The nanobody in this study covered a largely nonpolar surface of an ABM domain-containing protein from Actinomycetes. The patch ran across a helical stretch near the C-terminus and onto the neighbouring strands, with charged side chains around its rim. All structures and binding outcomes described here came from computation, and none from measurement.

Target sequence: MPVMEVTRLRVASDKAAALGEARPAMLAAFSERPGFVRADLVRLSENEWLDLIVWESSADFAESRRRGADSPAVATFFAAIDAVIAGEEGQLWEA

Starting nanobody, numbered sequentially along the chain: DVQLVESGGGLVQPGGSLRLSCAASESLDGLPPMAWYRQGPGEQRELVAVILPLDYTYYADSVKGRFTISRDNAKNMVYLLMSNLRPEDTAVYYCNRYEDEPWGQGTQVTVSS

Here is the predicted structure of the unmutated complex.
């Protein structure tokens, strides 16, 4: 059953460009992880962002968390983030 | 300003272990990525380890599997646990925010028989 990883991020305004520039390589690395479906990065305000990532299953999401920043591409993306404010997992629900 | 003070260096034999400490003057809770760097004799300063949000970690290839970065936000501490040390690990080790300046005094690690 597909799940969505919902992560709220604090990102300093002077790191927004670095975050956006690092995103394509980070997604390329994530696309090689089991069960990756898609992702959207949303800027909510000057310093607050939302990262929405769909996985084929809760197990695939858990494996992704276990791998962490396992490559320079993923590490560079996370290095632009000041903090993870909140993280949630939800079942993807179609209307 | 957050002040960062490195400690825990010393003389150790090859194969030995050390734990470096980085004391922060203020809370690191919700802080940006922190890193350890090192500079050996006649060498350029190099990144050793980074601790990222969600406590994700990243290591230079030369230290993977031997070094562990961690932090304790309640104590305002960042650590580098170094095991299976080699003579090539001899350097002054620095703690700082990732890609930030200026650098502190560092702590000397010497690996020698």
């Amino acid at each position: 059953m597909p799940v969505m990883e919902v992560t709220r991020l604090r990102v300093a305004s002077d790191k927004a460009a670095a975050l956006g520039e690092a995103r394509p390589a980070m997604l390329a690395a994530f696309s090689e992880r089991p069960g990756f479906v898609r992702a959207d990065l949303v800027r909510l305000s000057e310093n607050e962002w939302l990262d929405l990532i769909v996985w084929e299953s809760s197990a695939d999401f858990a494996e992704s968390r276990r791998r962490g920043a396992d490559s320079p591409a993923v590490a560079t993306f996370f290095a632009a983030i000041d903090a993870v404010i909140a993280g949630e997992e939800g079942q993807l629900w179609e209307a | 300003d957050v002040q960062l003070v490195e400690s825990g260096g010393g003389l150790v034999q090859p194969g030995g272990s050390l734990r470096l400490s980085c004391a922060a003057s203020e809370s690191l809770d919700g802080l940006p990525p922190m890193a350890w760097y090192r500079q050996g004799p006649g060498e350029q300063r190099e990144l050793v380890a980074v601790i990222l949000p969600l406590d994700y970690t990243y290591y230079a290839d030369s230290v993977k599997g031997r070094f562990t970065i961690s932090r304790d936000n309640a104590k305002n501490m960042v650590y580098l646990l170094m095991s299976n040390l080699r003579p090539e690990d001899t350097a002054v080790y620095y703690c700082n925010r990732y890609e930030d300046e200026p650098w502190g005094q560092g702590t000397q690690v010497t690996v020698s028989s």

CDR2 supplied most of the initial interface. Its Leu52, Pro53 and Tyr56 surrounded the target's Phe78, with Leu54 and Tyr58 on either flank. Pro33 of CDR1 and Tyr98 of CDR3 both lay against target Ala79. Every substitution was made in the nanobody, and each mutant was compared with the reference, meaning the best design up to that point.

## Mutant 1: Leu54→Phe

Leu54 rested against the target's Arg65 and Val84. With phenylalanine in its place, predicted binding was improved, and this mutant became the reference. The ring kept both neighbours and also reached target Phe78, probably filling the space between them more fully. Elsewhere, the binder's Asp29 gained a salt bridge to target Arg10, while its Pro33 and Pro53 picked up target Asp82 and Val84, respectively.

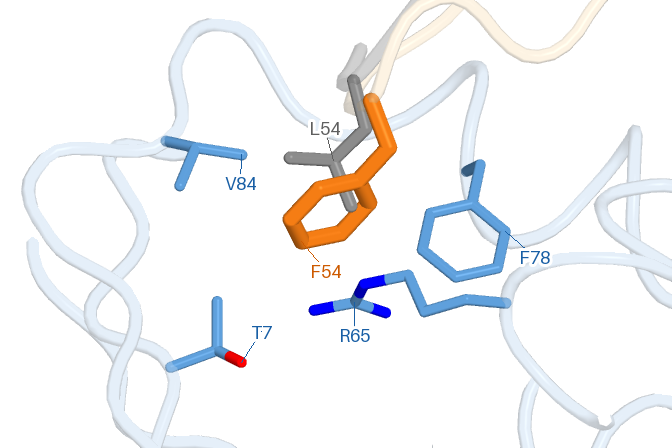
Leu54→Phe beside target Thr7, Arg65, Phe78 and Val84, with the old side chain in gray, the new one in orange and target residues in blue. Dashes in these pictures mark polar contacts in a single prediction; the text goes by what most predictions agree on, which may be fewer bonds.

## Mutant 2: Phe54→Tyr

Phe54, lying among target Arg65, Phe78 and Val84, was given a hydroxyl group by substitution with tyrosine. Predicted affinity decreased. Tyrosine touched the same residues, so the contacts did not explain the loss, although partly burying a hydroxyl without a good partner may have been costly.

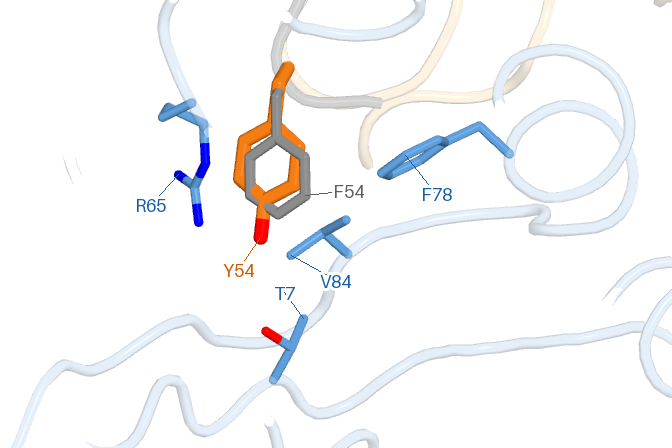
Phe54→Tyr with target Thr7, Arg65, Phe78 and Val84.

## Mutant 3: Asp29→Phe/Glu99→Lys/Asp100→Ser

Asp29 formed the salt bridge with target Arg10, whereas Glu99 and Asp100 in CDR3 had no lasting contact with the target. Together, the substitutions were predicted to impair binding. None of the new side chains engaged the target, and the binder's Tyr58 lost its hold on target Pro72 and Ala75. The missing salt bridge was a plausible cause, but its effect could not be separated from the CDR3 changes.

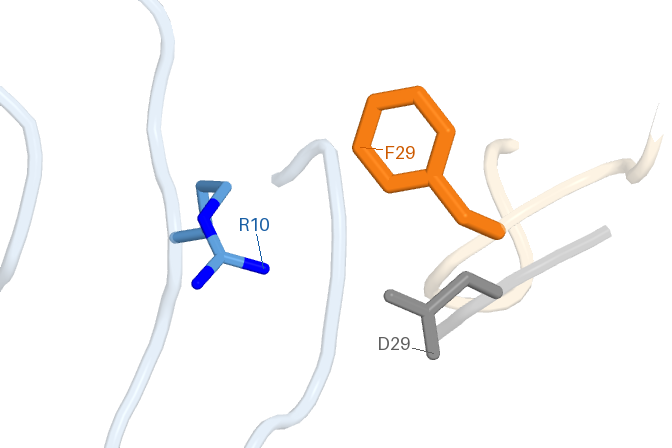
Asp29→Phe with target Arg10.

## Mutant 4: Leu52→Gln

Leu52 sat against Ala75, Phe78 and Ala79 on the target helix. Glutamine at this position sharply reduced predicted binding, and the complex could no longer be modelled with confidence. A polar amide was probably a poor match for a surface of methyl groups and an aromatic ring, which offered little to replace its hydrogen bonds to water.

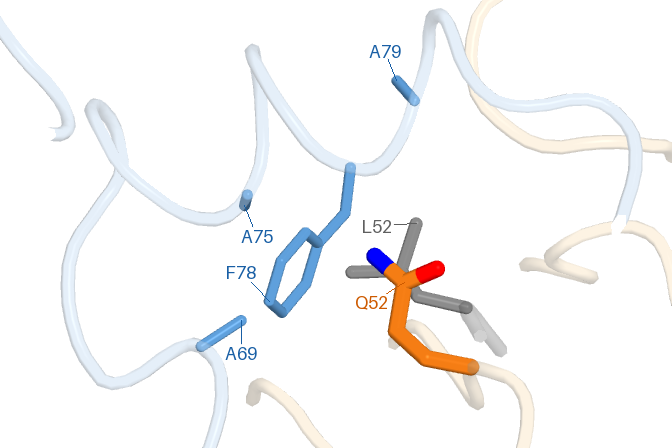
Leu52→Gln with target Ala69, Ala75, Phe78 and Ala79.

## Mutant 5: Leu52→Phe/Pro53→Thr/Tyr56→Asn

All three original residues touched target Phe78. Leu52 also met target Ala75 and Ala79, Pro53 met Ile81 and Val84, and Tyr56 lay along Arg65, Gly68 and Ala69, with a hydrogen bond to the arginine. Predicted affinity fell steeply, leaving no reliable binding geometry. Much of the enclosure around target Phe78 had been altered at once, so no single substitution could be blamed.

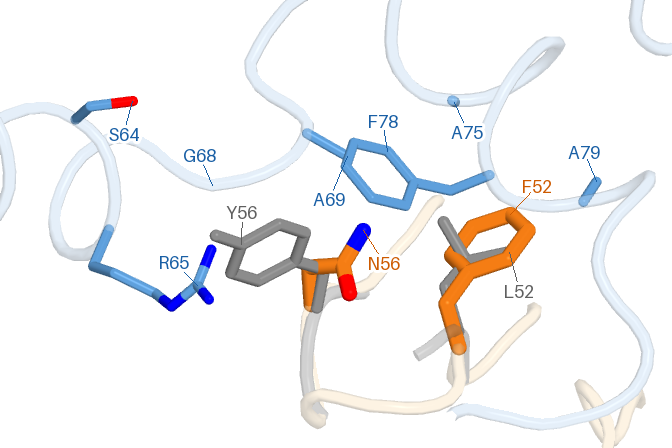
Tyr56→Asn and Leu52→Phe, laid onto the reference pose, with target Arg65, Gly68, Ala69, Ala75, Phe78 and Ala79.

## Mutant 6: Leu52→Met

Methionine, another nonpolar residue, took the place of Leu52 against target Ala75, Phe78 and Ala79. Predicted binding was greatly reduced, and the placement of the nanobody became uncertain. Hydrophobicity alone thus seemed insufficient here. The compact, branched shape of leucine may have fitted the helix in a way that a longer, flexible chain could not.

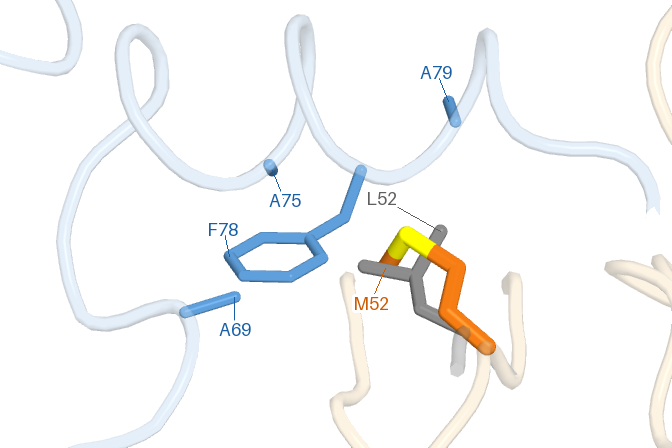
Leu52→Met, laid onto the reference pose, with target Ala69, Ala75, Phe78 and Ala79.

## Mutant 7: Phe54→Met

The ring of Phe54, in contact with target Arg65, Phe78 and Val84, was exchanged for methionine. The result was a large decrease in predicted affinity, with no dependable model of the complex. A flexible chain presumably could not reproduce the broad, rigid face that phenylalanine presented to these neighbours.

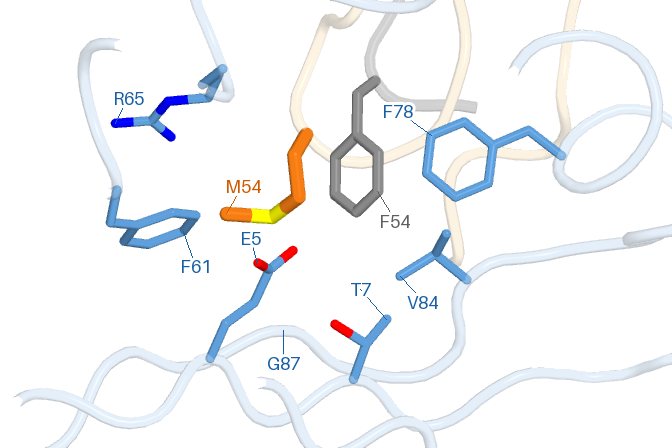
Phe54→Met with surrounding target residues, including Thr7, Phe61, Arg65, Phe78 and Val84.

## Mutant 8: Asp29→Gln/Pro32→Leu/Leu52→Tyr

Asp29 paired with target Arg10, Pro32 only grazed target Asp82, and Leu52 covered target Ala75, Phe78 and Ala79. The combination was predicted to impair binding severely, and no convincing arrangement emerged. It removed a charge, freed a constrained backbone and put a bulky ring at a sensitive position, any of which could have contributed.

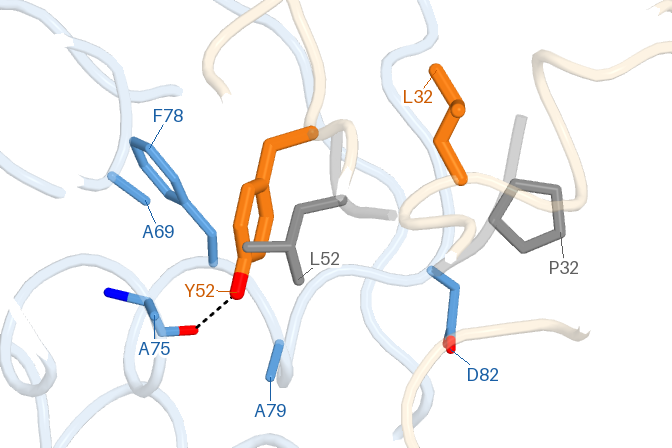
Leu52→Tyr and Pro32→Leu with target Ala69, Ala75, Phe78, Ala79 and Asp82.

## Mutant 9: Gly30→Leu

Gly30 in CDR1 lay at the margin of the target strand carrying Asp82, Ala83 and Val84. With leucine there, predicted binding was reduced. The new side chain did settle against target Ala83, so added contact did not bring a predicted gain. Glycine may have allowed a loop conformation that was less comfortable for leucine.

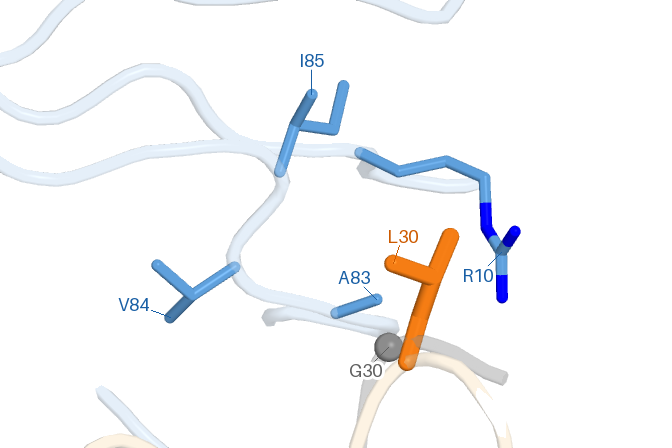
Gly30→Leu with target Arg10, Ala83, Val84 and Ile85.

## Mutant 10: Tyr58→Asp

Tyr58 leaned on Pro72 and Ala75 of the target helix. Aspartate brought a steep drop in predicted affinity, and the model settled on no trustworthy pose. Aromatic rings stack well against proline, and a short, charged side chain probably lost that packing while finding no complementary charge.

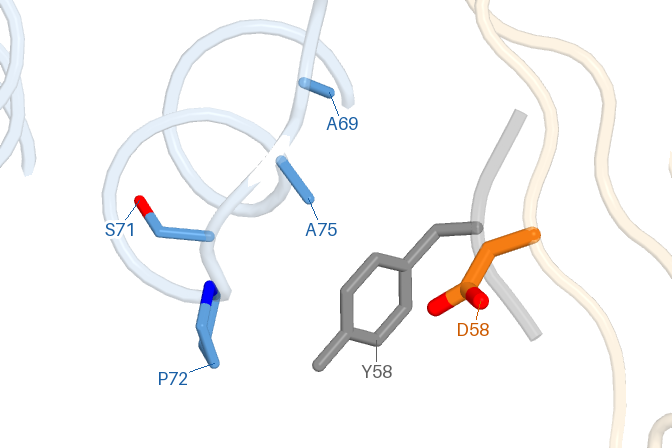
Tyr58→Asp with target Ala69, Ser71, Pro72 and Ala75.

## Mutant 11: Pro53→Thr/Phe54→Gln/Tyr58→Arg

Pro53 touched target Phe78, Ile81 and Val84, Phe54 touched Arg65, Phe78 and Val84, and Tyr58 touched Pro72 and Ala75. Predicted binding was strongly reduced, and the binding mode was left unresolved. Polar groups had replaced rings at mostly nonpolar contacts, a likely mismatch, though the share of each substitution remained unknown.

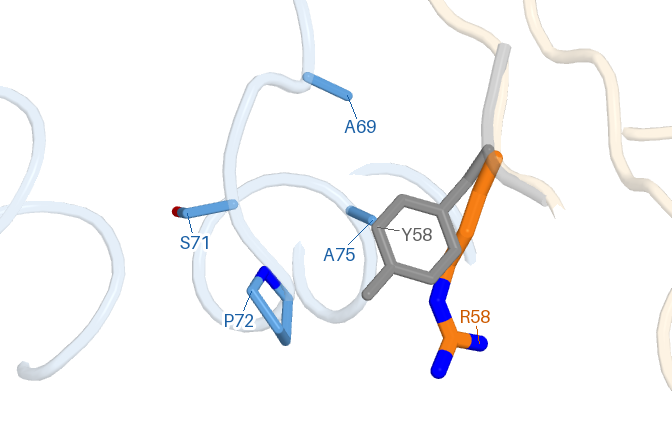
Tyr58→Arg, laid onto the reference pose, with target Ala69, Ser71, Pro72 and Ala75.

## Mutant 12: Pro33→Trp

In the reference, Pro33 nestled against target Ala79, Ile81 and Asp82. Tryptophan was predicted to impair binding severely, and the nanobody could not be placed reliably. The indole was probably too large for a spot that the small proline ring had fitted closely.

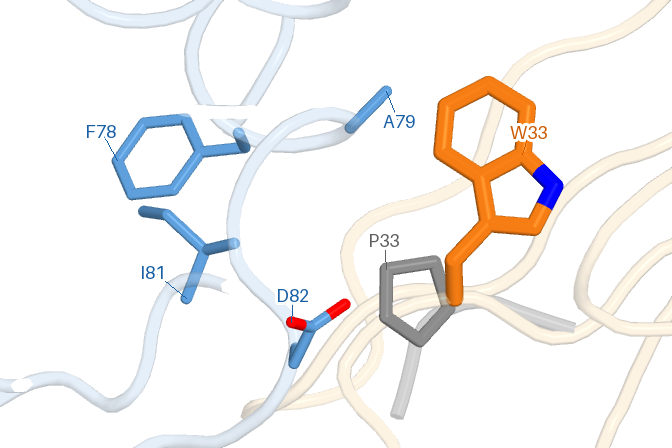
Pro33→Trp, laid onto the reference pose, with target Phe78, Ala79, Ile81 and Asp82.

## Mutant 13: Pro32→Leu

Pro32, which made only glancing contact with target Asp82, was now replaced by leucine on its own. Predicted affinity decreased greatly, and no well-defined complex was obtained. So slight a contact could hardly account for this. More likely, the proline held CDR1 in a shape that positioned its neighbours.

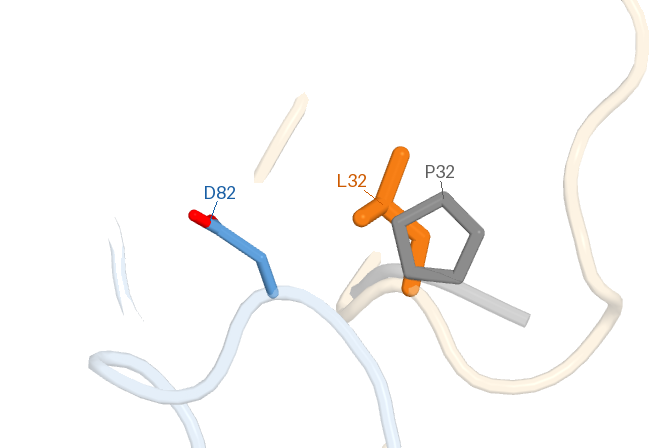
Pro32→Leu with target Asp82.

## Mutant 14: Pro53→Ala/Thr57→Pro/Asp100→Ser

Pro53 lay against target Phe78, Ile81 and Val84, Thr57 brushed target Ala69, and Asp100 had no stable partner on the target. Predicted affinity increased, and the triple mutant became the reference. Ala53 kept only target Ile81, Pro57 still just skimmed Ala69, and Ser100 stayed unengaged, while the binder's Pro33 lost target Ile81 and Asp82. These sparser contacts did not explain the gain. Moving a proline within CDR2 may have favored a suitable backbone shape, but no substitution was tested alone.

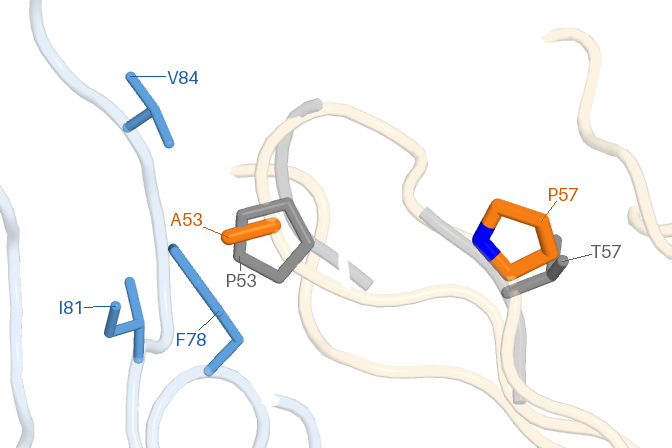
Pro53→Ala and Thr57→Pro with target Phe78, Ile81 and Val84.

## Mutant 15: Pro32→Lys

Pro32, still at the fringe of target Asp82, was changed to lysine. Predicted binding was reduced. Despite its opposite charge, the lysine formed no salt bridge and remained in marginal contact with the aspartate. The binder's Asp29 lost a backbone hydrogen bond to target Arg10, and its Pro33 lost target Ala79, again suggesting that Pro32 organized the loop.

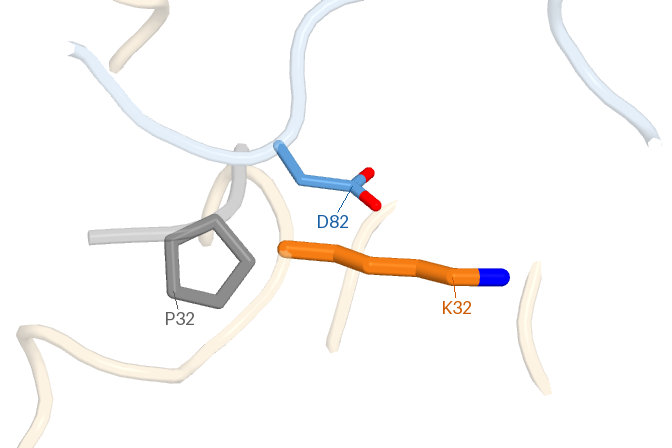
Pro32→Lys with target Asp82.

## Mutant 16: Pro33→Gly

Pro33, by now resting only on target Ala79, was replaced with glycine. The substitution was predicted to impair binding. Glycine made no persistent contact, and the backbone hydrogen bond from binder Asp29 to target Arg10 disappeared. Taken with the tryptophan mutant, this suggested that the position needed both the modest size and the stiffness of proline.

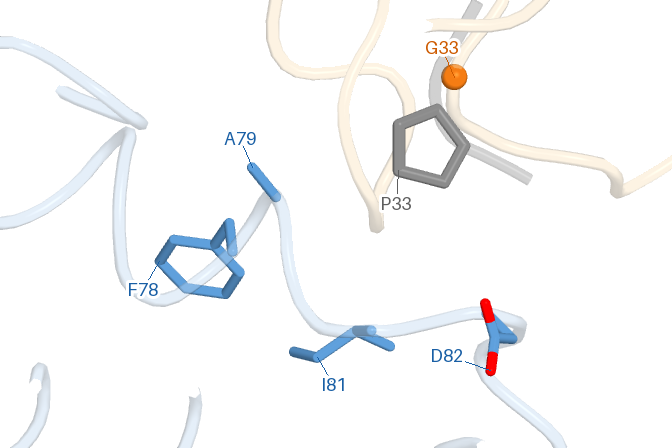
Pro33→Gly with target Phe78, Ala79, Ile81 and Asp82.

## Mutant 17: Leu52→Phe

Phenylalanine alone was substituted for Leu52, which still faced target Ala75, Phe78 and Ala79. Predicted affinity dropped sharply, and the model gave no credible docking arrangement. The ring may have been too broad to sit against the helix. With the glutamine and methionine results, this pointed to a need for both the shape and the nonpolar character of leucine.

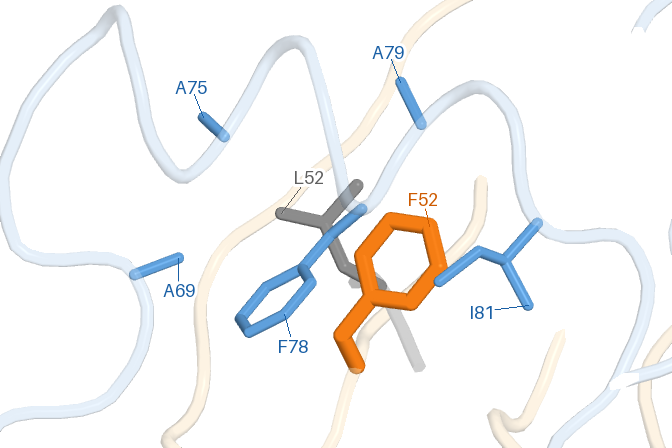
Leu52→Phe with target Ala69, Ala75, Phe78, Ala79 and Ile81.

## Mutant 18: Leu31→Ser

Leu31 made little more than passing contact with target Asp82. With serine in its place, predicted binding was improved, and this mutant became the reference. The backbone of Ser31 formed a hydrogen bond with the backbone of target Asp82. Since the bond did not use the serine hydroxyl, the smaller side chain probably helped indirectly, by letting the loop approach the target strand.

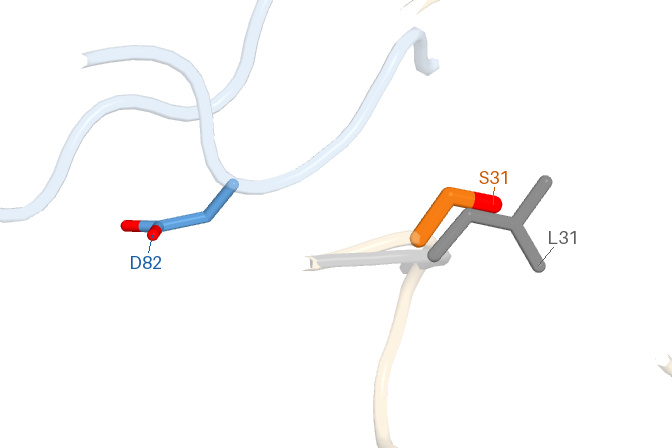
Leu31→Ser with target Asp82.

## Mutant 19: Ala53→Met

Ala53 touched only target Ile81. Lengthening it to methionine decreased predicted affinity. Met53 reached target Phe78 and Val84 as well as Ile81, but the binder's Phe54 lost target Phe78 and its Tyr56 lost target Ala69. The longer chain appeared to gain its contacts by displacing these aromatic neighbours.

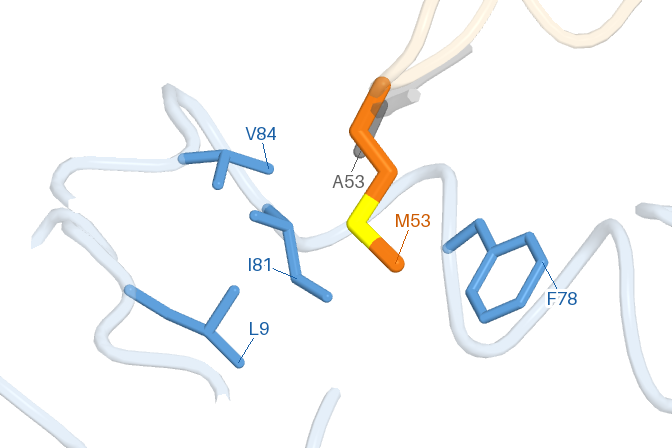
Ala53→Met with target Leu9, Phe78, Ile81 and Val84.

## The final design and the preferences of the surface

The best design was mutant 18, which carried Leu31→Ser/Pro53→Ala/Leu54→Phe/Thr57→Pro/Asp100→Ser. Its predicted binding was greatly improved over that of the starting nanobody, and its interface was modelled with confidence.

Final sequence: DVQLVESGGGLVQPGGSLRLSCAASESLDGSPPMAWYRQGPGEQRELVAVILAFDYPYYADSVKGRFTISRDNAKNMVYLLMSNLRPEDTAVYYCNRYESEPWGQGTQVTVSS

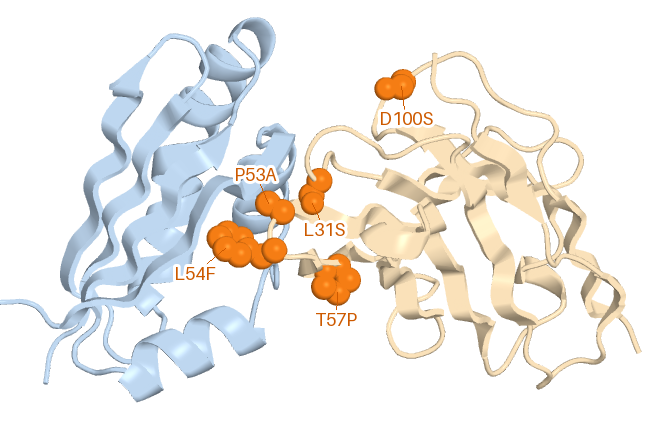
The final complex, with the target in pale blue, the nanobody in pale orange and the side chains that differ from the start as orange spheres.

The predictions favored a closely fitted, nonpolar CDR2 around target Phe78. Binder position 52 called for leucine against target Ala75, Phe78 and Ala79. Position 54 did best with phenylalanine, which finally touched target Thr7, Arg65, Phe78 and Val84, and between them alanine suited position 53 better than methionine. Tyr58 provided an aromatic face for target Ser71, Pro72 and Ala75. The binder's Tyr56 hydrogen-bonded to target Arg65 and Tyr98 lay on target Ala79, although neither was varied alone.

In CDR1, the predictions favored glycine at 30, a small serine at 31 and prolines at 32 and 33. This loop offered a backbone hydrogen bond to target Asp82 and presented Asp29 to target Arg10. They disfavored polar or charged replacements at binder positions 52, 54 and 58, methionine in place of leucine or phenylalanine, loss of either CDR1 proline, and extra bulk that added contacts at the expense of the existing fit.